User: The target is an archaeal F420-dependent NADP reductase: MKIALVGGTGDIGTGFAVRWAANHEIIIGSRKADKAIESAEAVNKLLVNGSVRGTDNGSAIASADVVVLCVPYEHLVSVTRDLAASYKSQLVISPVVPMIYNGKFFQFTPPAEGSAALQAKSMLPDGMKIISAFHTICAAALQAKDRELKADAFICGDEPEAIDTVVGLAQEIKSLRPLKAGPLAASAMVESLTPMLLNVARRNKIKDAGIAIVSER
The starting minibinder is: DDDDDDDSDDEKRRAIREFVHFLRQYKGIGLSRESLRLVIKDFADENGYPLADVLEYAAELGFDLY
Where do they meet?

Advisor: The binder's first helix lies against the target's Thr136 to Ala140 stretch and the helix bearing Leu198. The following loop and second helix cover target Tyr101 and Phe106. All structures and outcomes here are computed, not measured, and may be mistaken.

User: Binder Arg24 pairs with target Asp11, Tyr26 nestles between target Thr136 and Leu198, and Phe43 grazes target Arg202. How do R24L, Y26H and F43H change binding?

Advisor: They sharply erode predicted binding, and no reliable pose emerges. Losing the salt bridge and tyrosine's hydrogen bonds to the target backbone may contribute. The start remains the incumbent, the best design so far.

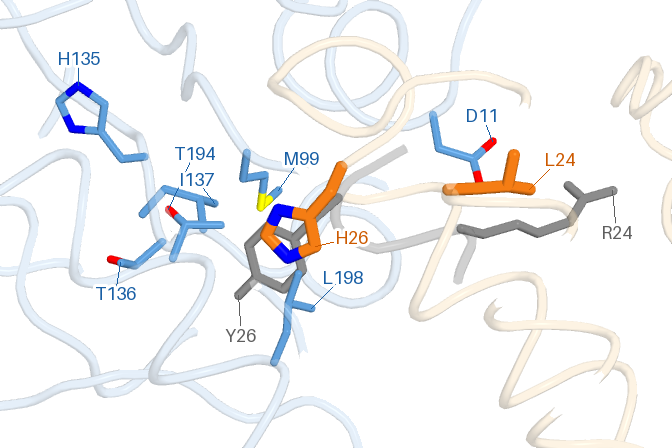
Y26H and R24L near target Asp11, Thr136 and Leu198, with old side chains gray, new ones orange and target residues blue. Here and below, any dashes link polar atoms that lie close in one sampled model; the discussion ignores those that don't recur across predictions.

User: Binder His21 touches target Lys207 and hydrogen-bonds to Asp208, Arg24 pairs with target Asp11, and Arg33's backbone bonds to target Glu74. Would H21E, R24M and R33P strengthen the grip?

Advisor: No, the modelled grip weakens greatly. Glu21 pairs with target Lys207, but Met24 and Pro33 make only glancing contact, and binder Gln25 and Tyr26 lose hydrogen bonds. These losses probably outweigh the gains.

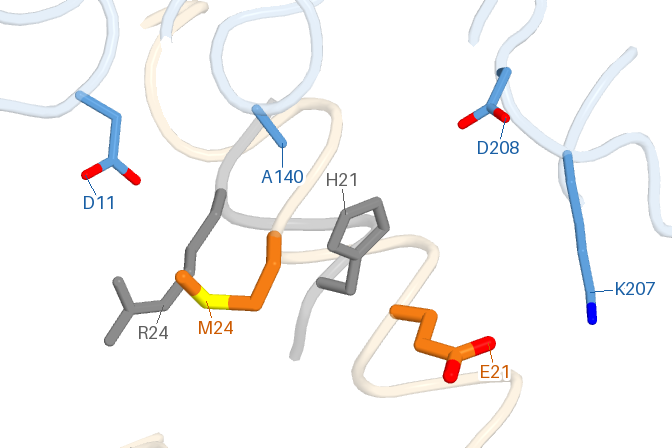
H21E and R24M near target Asp11, Lys207 and Asp208.

User: Binder Tyr26 bonds to the backbone of target Thr136 and Ala209, Gly28 bonds to target Val71, and Ser32 touches target Glu74. Characterise the effect of Y26A, G28A and S32P.

Advisor: Favourable: predicted binding improves, and this becomes the incumbent. Ala26 still touches target Leu198, while Ala28 and Pro32 skim the surface. Binder Ile29 now reaches target Thr194 and Leu198, and binder Leu31 reaches target Ile100. Removing the ring may let the helix settle differently, though no replacement is tested alone.

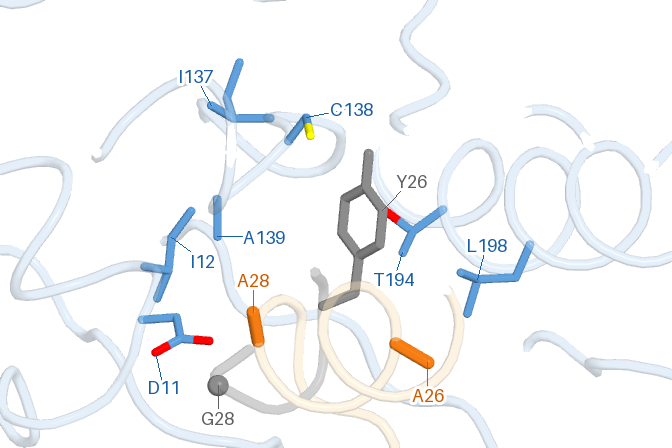
Y26A and G28A near target Asp11, Ala139 and Leu198.

User: Binder Ala26 touches target Leu198, Pro32 brushes target Glu74 and Met99, and Glu46 pairs with target Arg202. Are A26F, P32R and E46Q likely to make the binder stickier?

Advisor: No, it is predicted to be far less sticky, with no dependable pose. A ring may no longer fit at 26, and glutamine gives up a salt bridge.

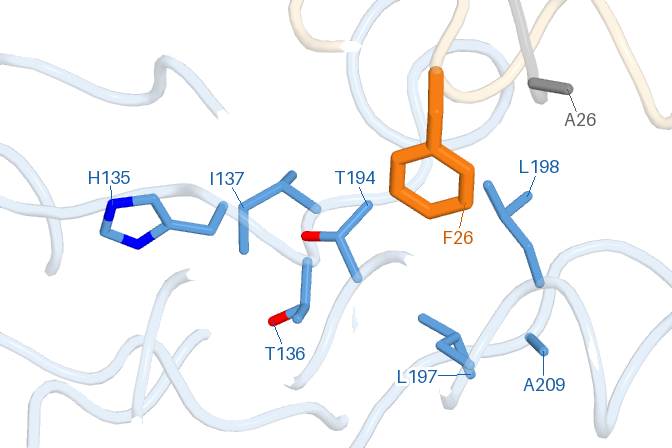
A26F near target Ile137, Thr194 and Leu198.

User: Binder Phe22 rests on target Phe106 and Leu198, Pro32 brushes target Met99, and Val39 meets target Tyr101 and Phe106. Do F22I, P32V and V39E give a poorer binder than the incumbent?

Advisor: Yes, a far poorer one in the prediction, which cannot place it reliably. Removing a ring and adding charge plausibly spoils the hydrophobic patch around target Phe106.

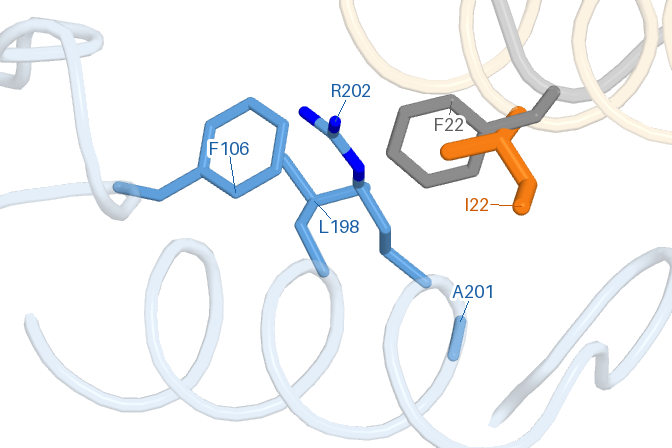
F22I near target Phe106, Leu198, Ala201 and Arg202.

User: Binder His21 bonds to target Asp208, Ile29 touches target Thr194 and Leu198, and Ser35 bonds to target Tyr101's backbone. Up, down or flat after H21Y, I29F and S35D?

Advisor: Predicted binding is about flat, so the incumbent stays. Phe29 additionally reaches target His135 through Ile137 and Leu197, Asp35 keeps serine's bond, and Tyr21 loses histidine's. Gains and losses may cancel.

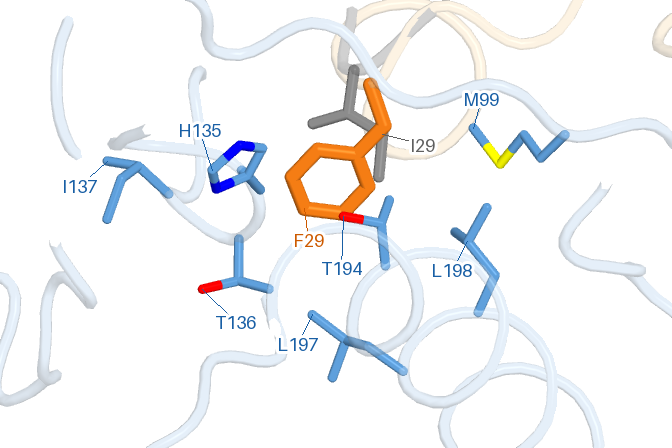
I29F near target His135, Ile137 and Leu197.

User: Binder Ser35 lies against target Ile100 and Tyr101, while binder Leu61 and Asp64 have no lasting target contact. What do S35D, L61N and D64S do?

Advisor: They erode computed binding. Asp35 retains serine's contacts, but binder Leu31 leaves target Ile100. Since S35D also appears in the previous, neutral round, the others may be responsible, perhaps by unsettling the binder's third helix.

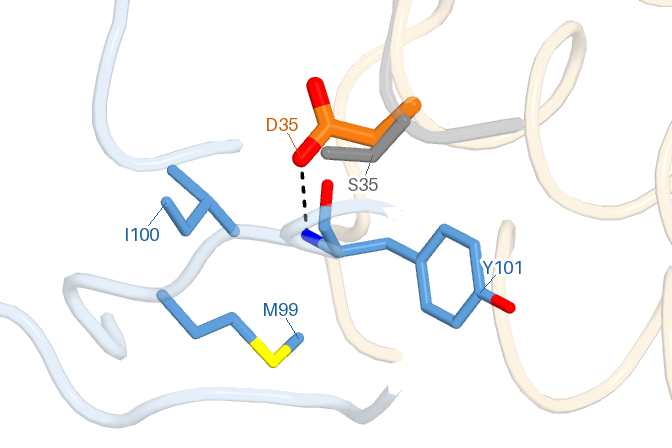
S35D near target Met99, Ile100 and Tyr101.

User: Binder Leu38 and Asp42 touch target Tyr101, the latter with a hydrogen bond, and Glu46 pairs with target Arg202. Would L38I, D42I and E46W tighten the grip?

Advisor: No, the expected grip is much weaker and the pose uncertain. Hydrophobic replacements cannot supply that hydrogen bond and salt bridge, which likely position the second helix.

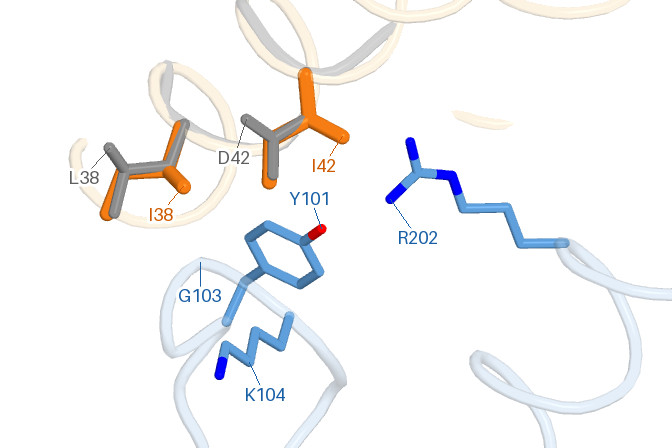
D42I and L38I, laid onto the earlier design's pose, near target Tyr101 and Arg202.

User: Binder Glu18 has no stable target partner, Gln25 bonds to target Ala209's backbone, and Ile29 touches target Thr194 and Leu198. How would you characterise E18D, Q25E and I29K?

Advisor: Favourable: modelled binding improves, and all three join the incumbent. Glu25 hydrogen-bonds to the backbone of target Ala139 and Ala140, and Lys29 to that of target Ile137, while Asp18 remains unengaged. Carboxylates suit backbone NH groups and lysine suits carbonyls, which may outweigh Glu25's nearness to the like-charged target Asp208.

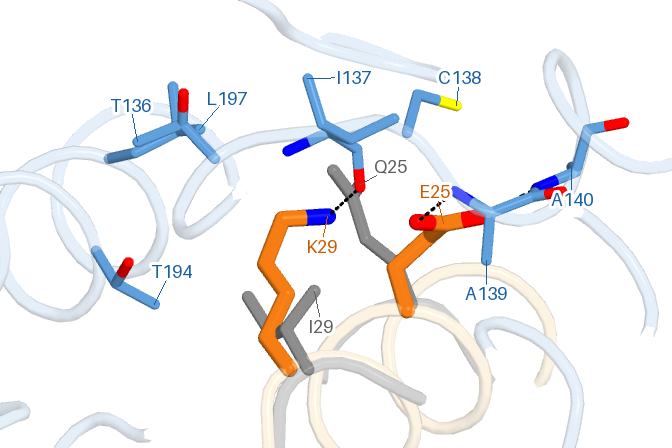
I29K and Q25E near target Ile137, Ala139 and Ala140.

User: Binder Asp45, Pro50 and Tyr57 make no persistent target contact. Are D45E, P50D and Y57Q likely to add stickiness?

Advisor: No, predicted binding is about unchanged, and the incumbent stays. The new residues also remain off the interface, which probably explains it.

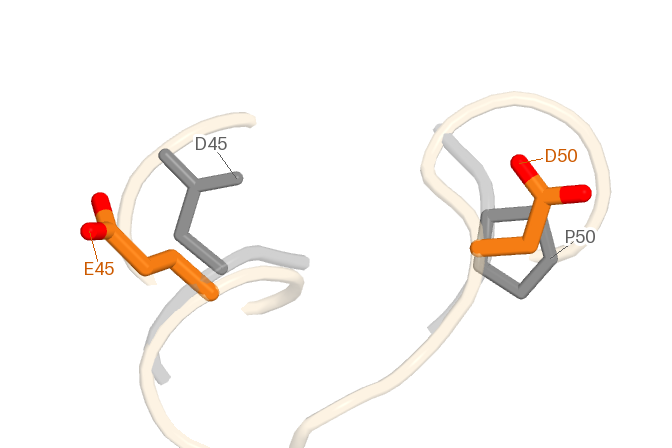
D45E and P50D, with no target residue close enough to draw.

User: Binder Phe22 sits against target Phe106 and Leu198, Pro32 grazes target Glu74, and Leu38 touches target Tyr101. Is the F22Y, P32W and L38D variant a poorer binder?

Advisor: Yes, it is predicted to be poorer. Tyr22 adds a bond to target Leu198's backbone and Trp32 reaches target Pro72 and His75, but binder Leu31 loses target Met99. Asp38 still meets target Tyr101, where charge probably suits the ring less than leucine does.

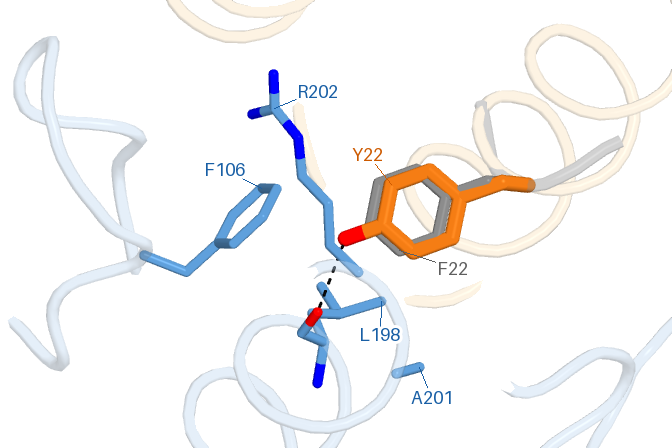
F22Y near target Phe106, Leu198 and Arg202.

User: Binder Ala28 skims target Asp11 and Ala139, Leu31 contacts target Met99, Ile100 and Phe106, and Glu46 pairs with target Arg202. Up, down or flat after A28L, L31M and E46Q?

Advisor: Far down, as computed. Leu28 makes fuller contact and Met31 adds target Tyr101, but Gln46 hardly reaches Arg202. The lost salt bridge is a plausible cause, since every round replacing Glu46 fares badly.

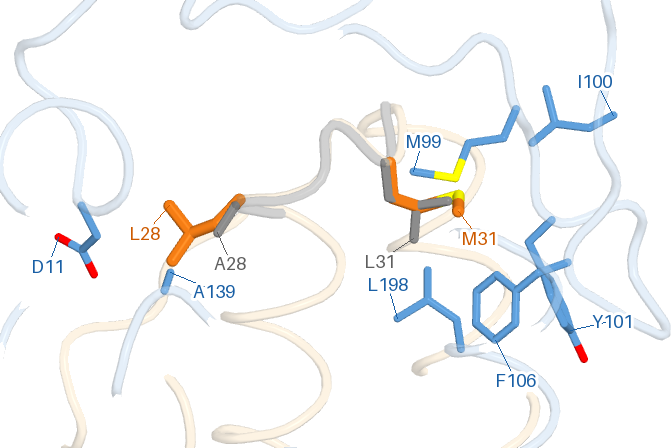
L31M and A28L near target Asp11, Met99 and Tyr101.

User: Binder Ala28 brushes target Asp11 and Ile12, while binder Ser35 and Asp42 hydrogen-bond to target Tyr101. How do A28Q, S35A and D42E alter binding?

Advisor: They erode predicted binding severely. Gln28 bonds to the backbone of target Asp11 and Ile12, and Glu42 keeps its bond while pairing with target Arg202. Ala35 loses serine's bond, which may matter, but the contacts hardly explain so large a drop.

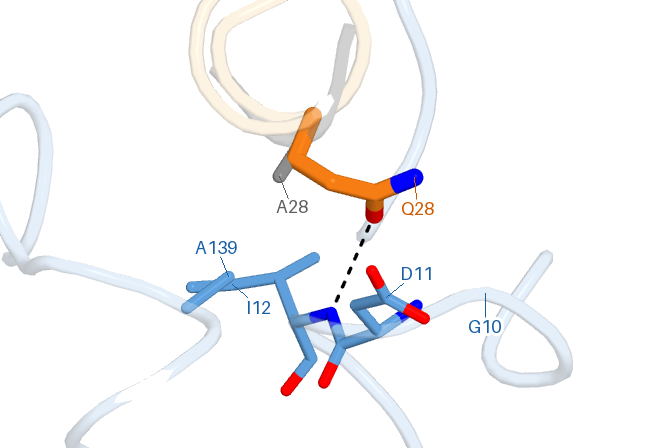
A28Q near target Asp11, Ile12 and Ala139.

User: Binder Gly30 grazes target Pro72 and Met99, Leu38 meets target Tyr101, and Phe43 brushes target Arg202. Would G30Y, L38D and F43Y strengthen the hold?

Advisor: No, the modelled hold weakens. Tyr30 lies along target Cys70 to Pro72 and bonds to the backbone, while Asp38 and Tyr43 keep the same neighbours. L38D is again a suspect, as is losing glycine's flexibility in the loop.

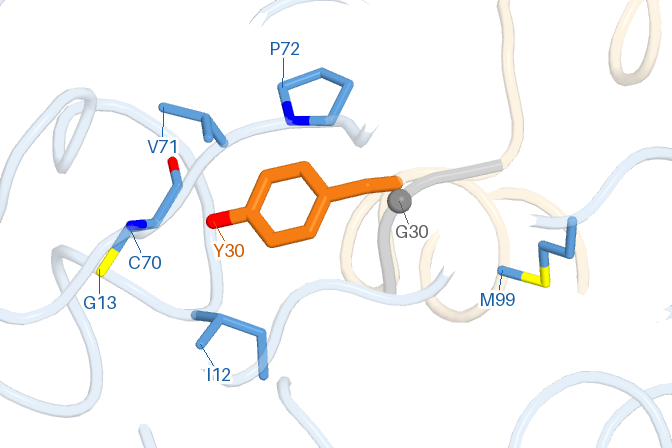
G30Y near target Cys70, Val71 and Pro72.

User: Binder Lys29 touches target Thr136 and Thr194 and bonds to target Ile137, while binder Leu55 and Tyr66 lack regular target contact. What is the effect of K29A, L55E and Y66D?

Advisor: Neutral: predicted binding is essentially unaltered, and the incumbent stays. Ala29 loses the bond and only skims target Val97, Met99 and Thr194, suggesting lysine's bond is dispensable.

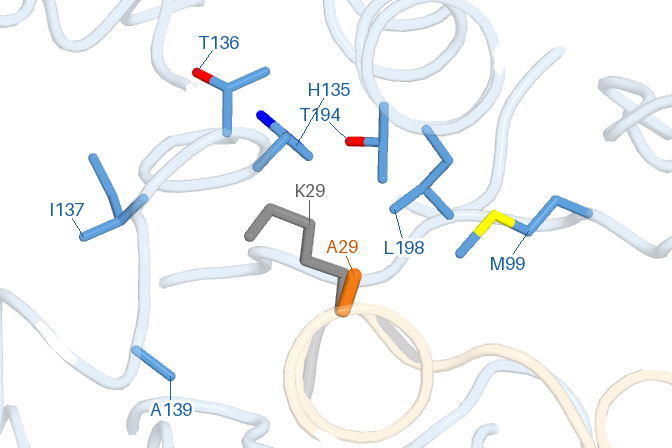
K29A near target Thr136, Ile137 and Thr194.

User: Which design is best overall?

Advisor: The one carrying Y26A, G28A, S32P, E18D, Q25E and I29K. It has a confidently modelled interface and is predicted to bind far better than the start: DDDDDDDSDDEKRRAIRDFVHFLREAKAKGLPRESLRLVIKDFADENGYPLADVLEYAAELGFDLY

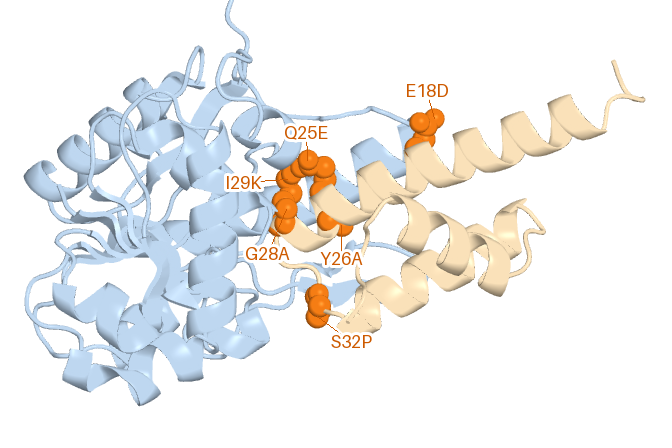
The final complex, with the target pale blue, the binder pale orange and side chains that differ from the start as orange spheres.

User: What does this target want from a binder?

Advisor: The predictions favour a hydrophobic centre, with binder Phe22, Leu31, Leu38 and Val39 covering target Met99, Tyr101, Phe106 and Leu198. Around it they favour polar anchors: an acid at 25 for the target's Ala139 and Ala140 backbone, hydrogen-bonding side chains at 35 and 42 for target Tyr101, Arg24 for target Asp11, and Glu46 for target Arg202. Alanine fares best at binder positions 26 and 28, while 29 tolerates varied side chains.

They disfavour removing the charge at 24 or 46, placing acids at 38 or 39, and adding bulk at 26 or 28. Extra contacts alone do not ensure better predicted binding. Because the replacements come in groups, each single-position preference remains an inference.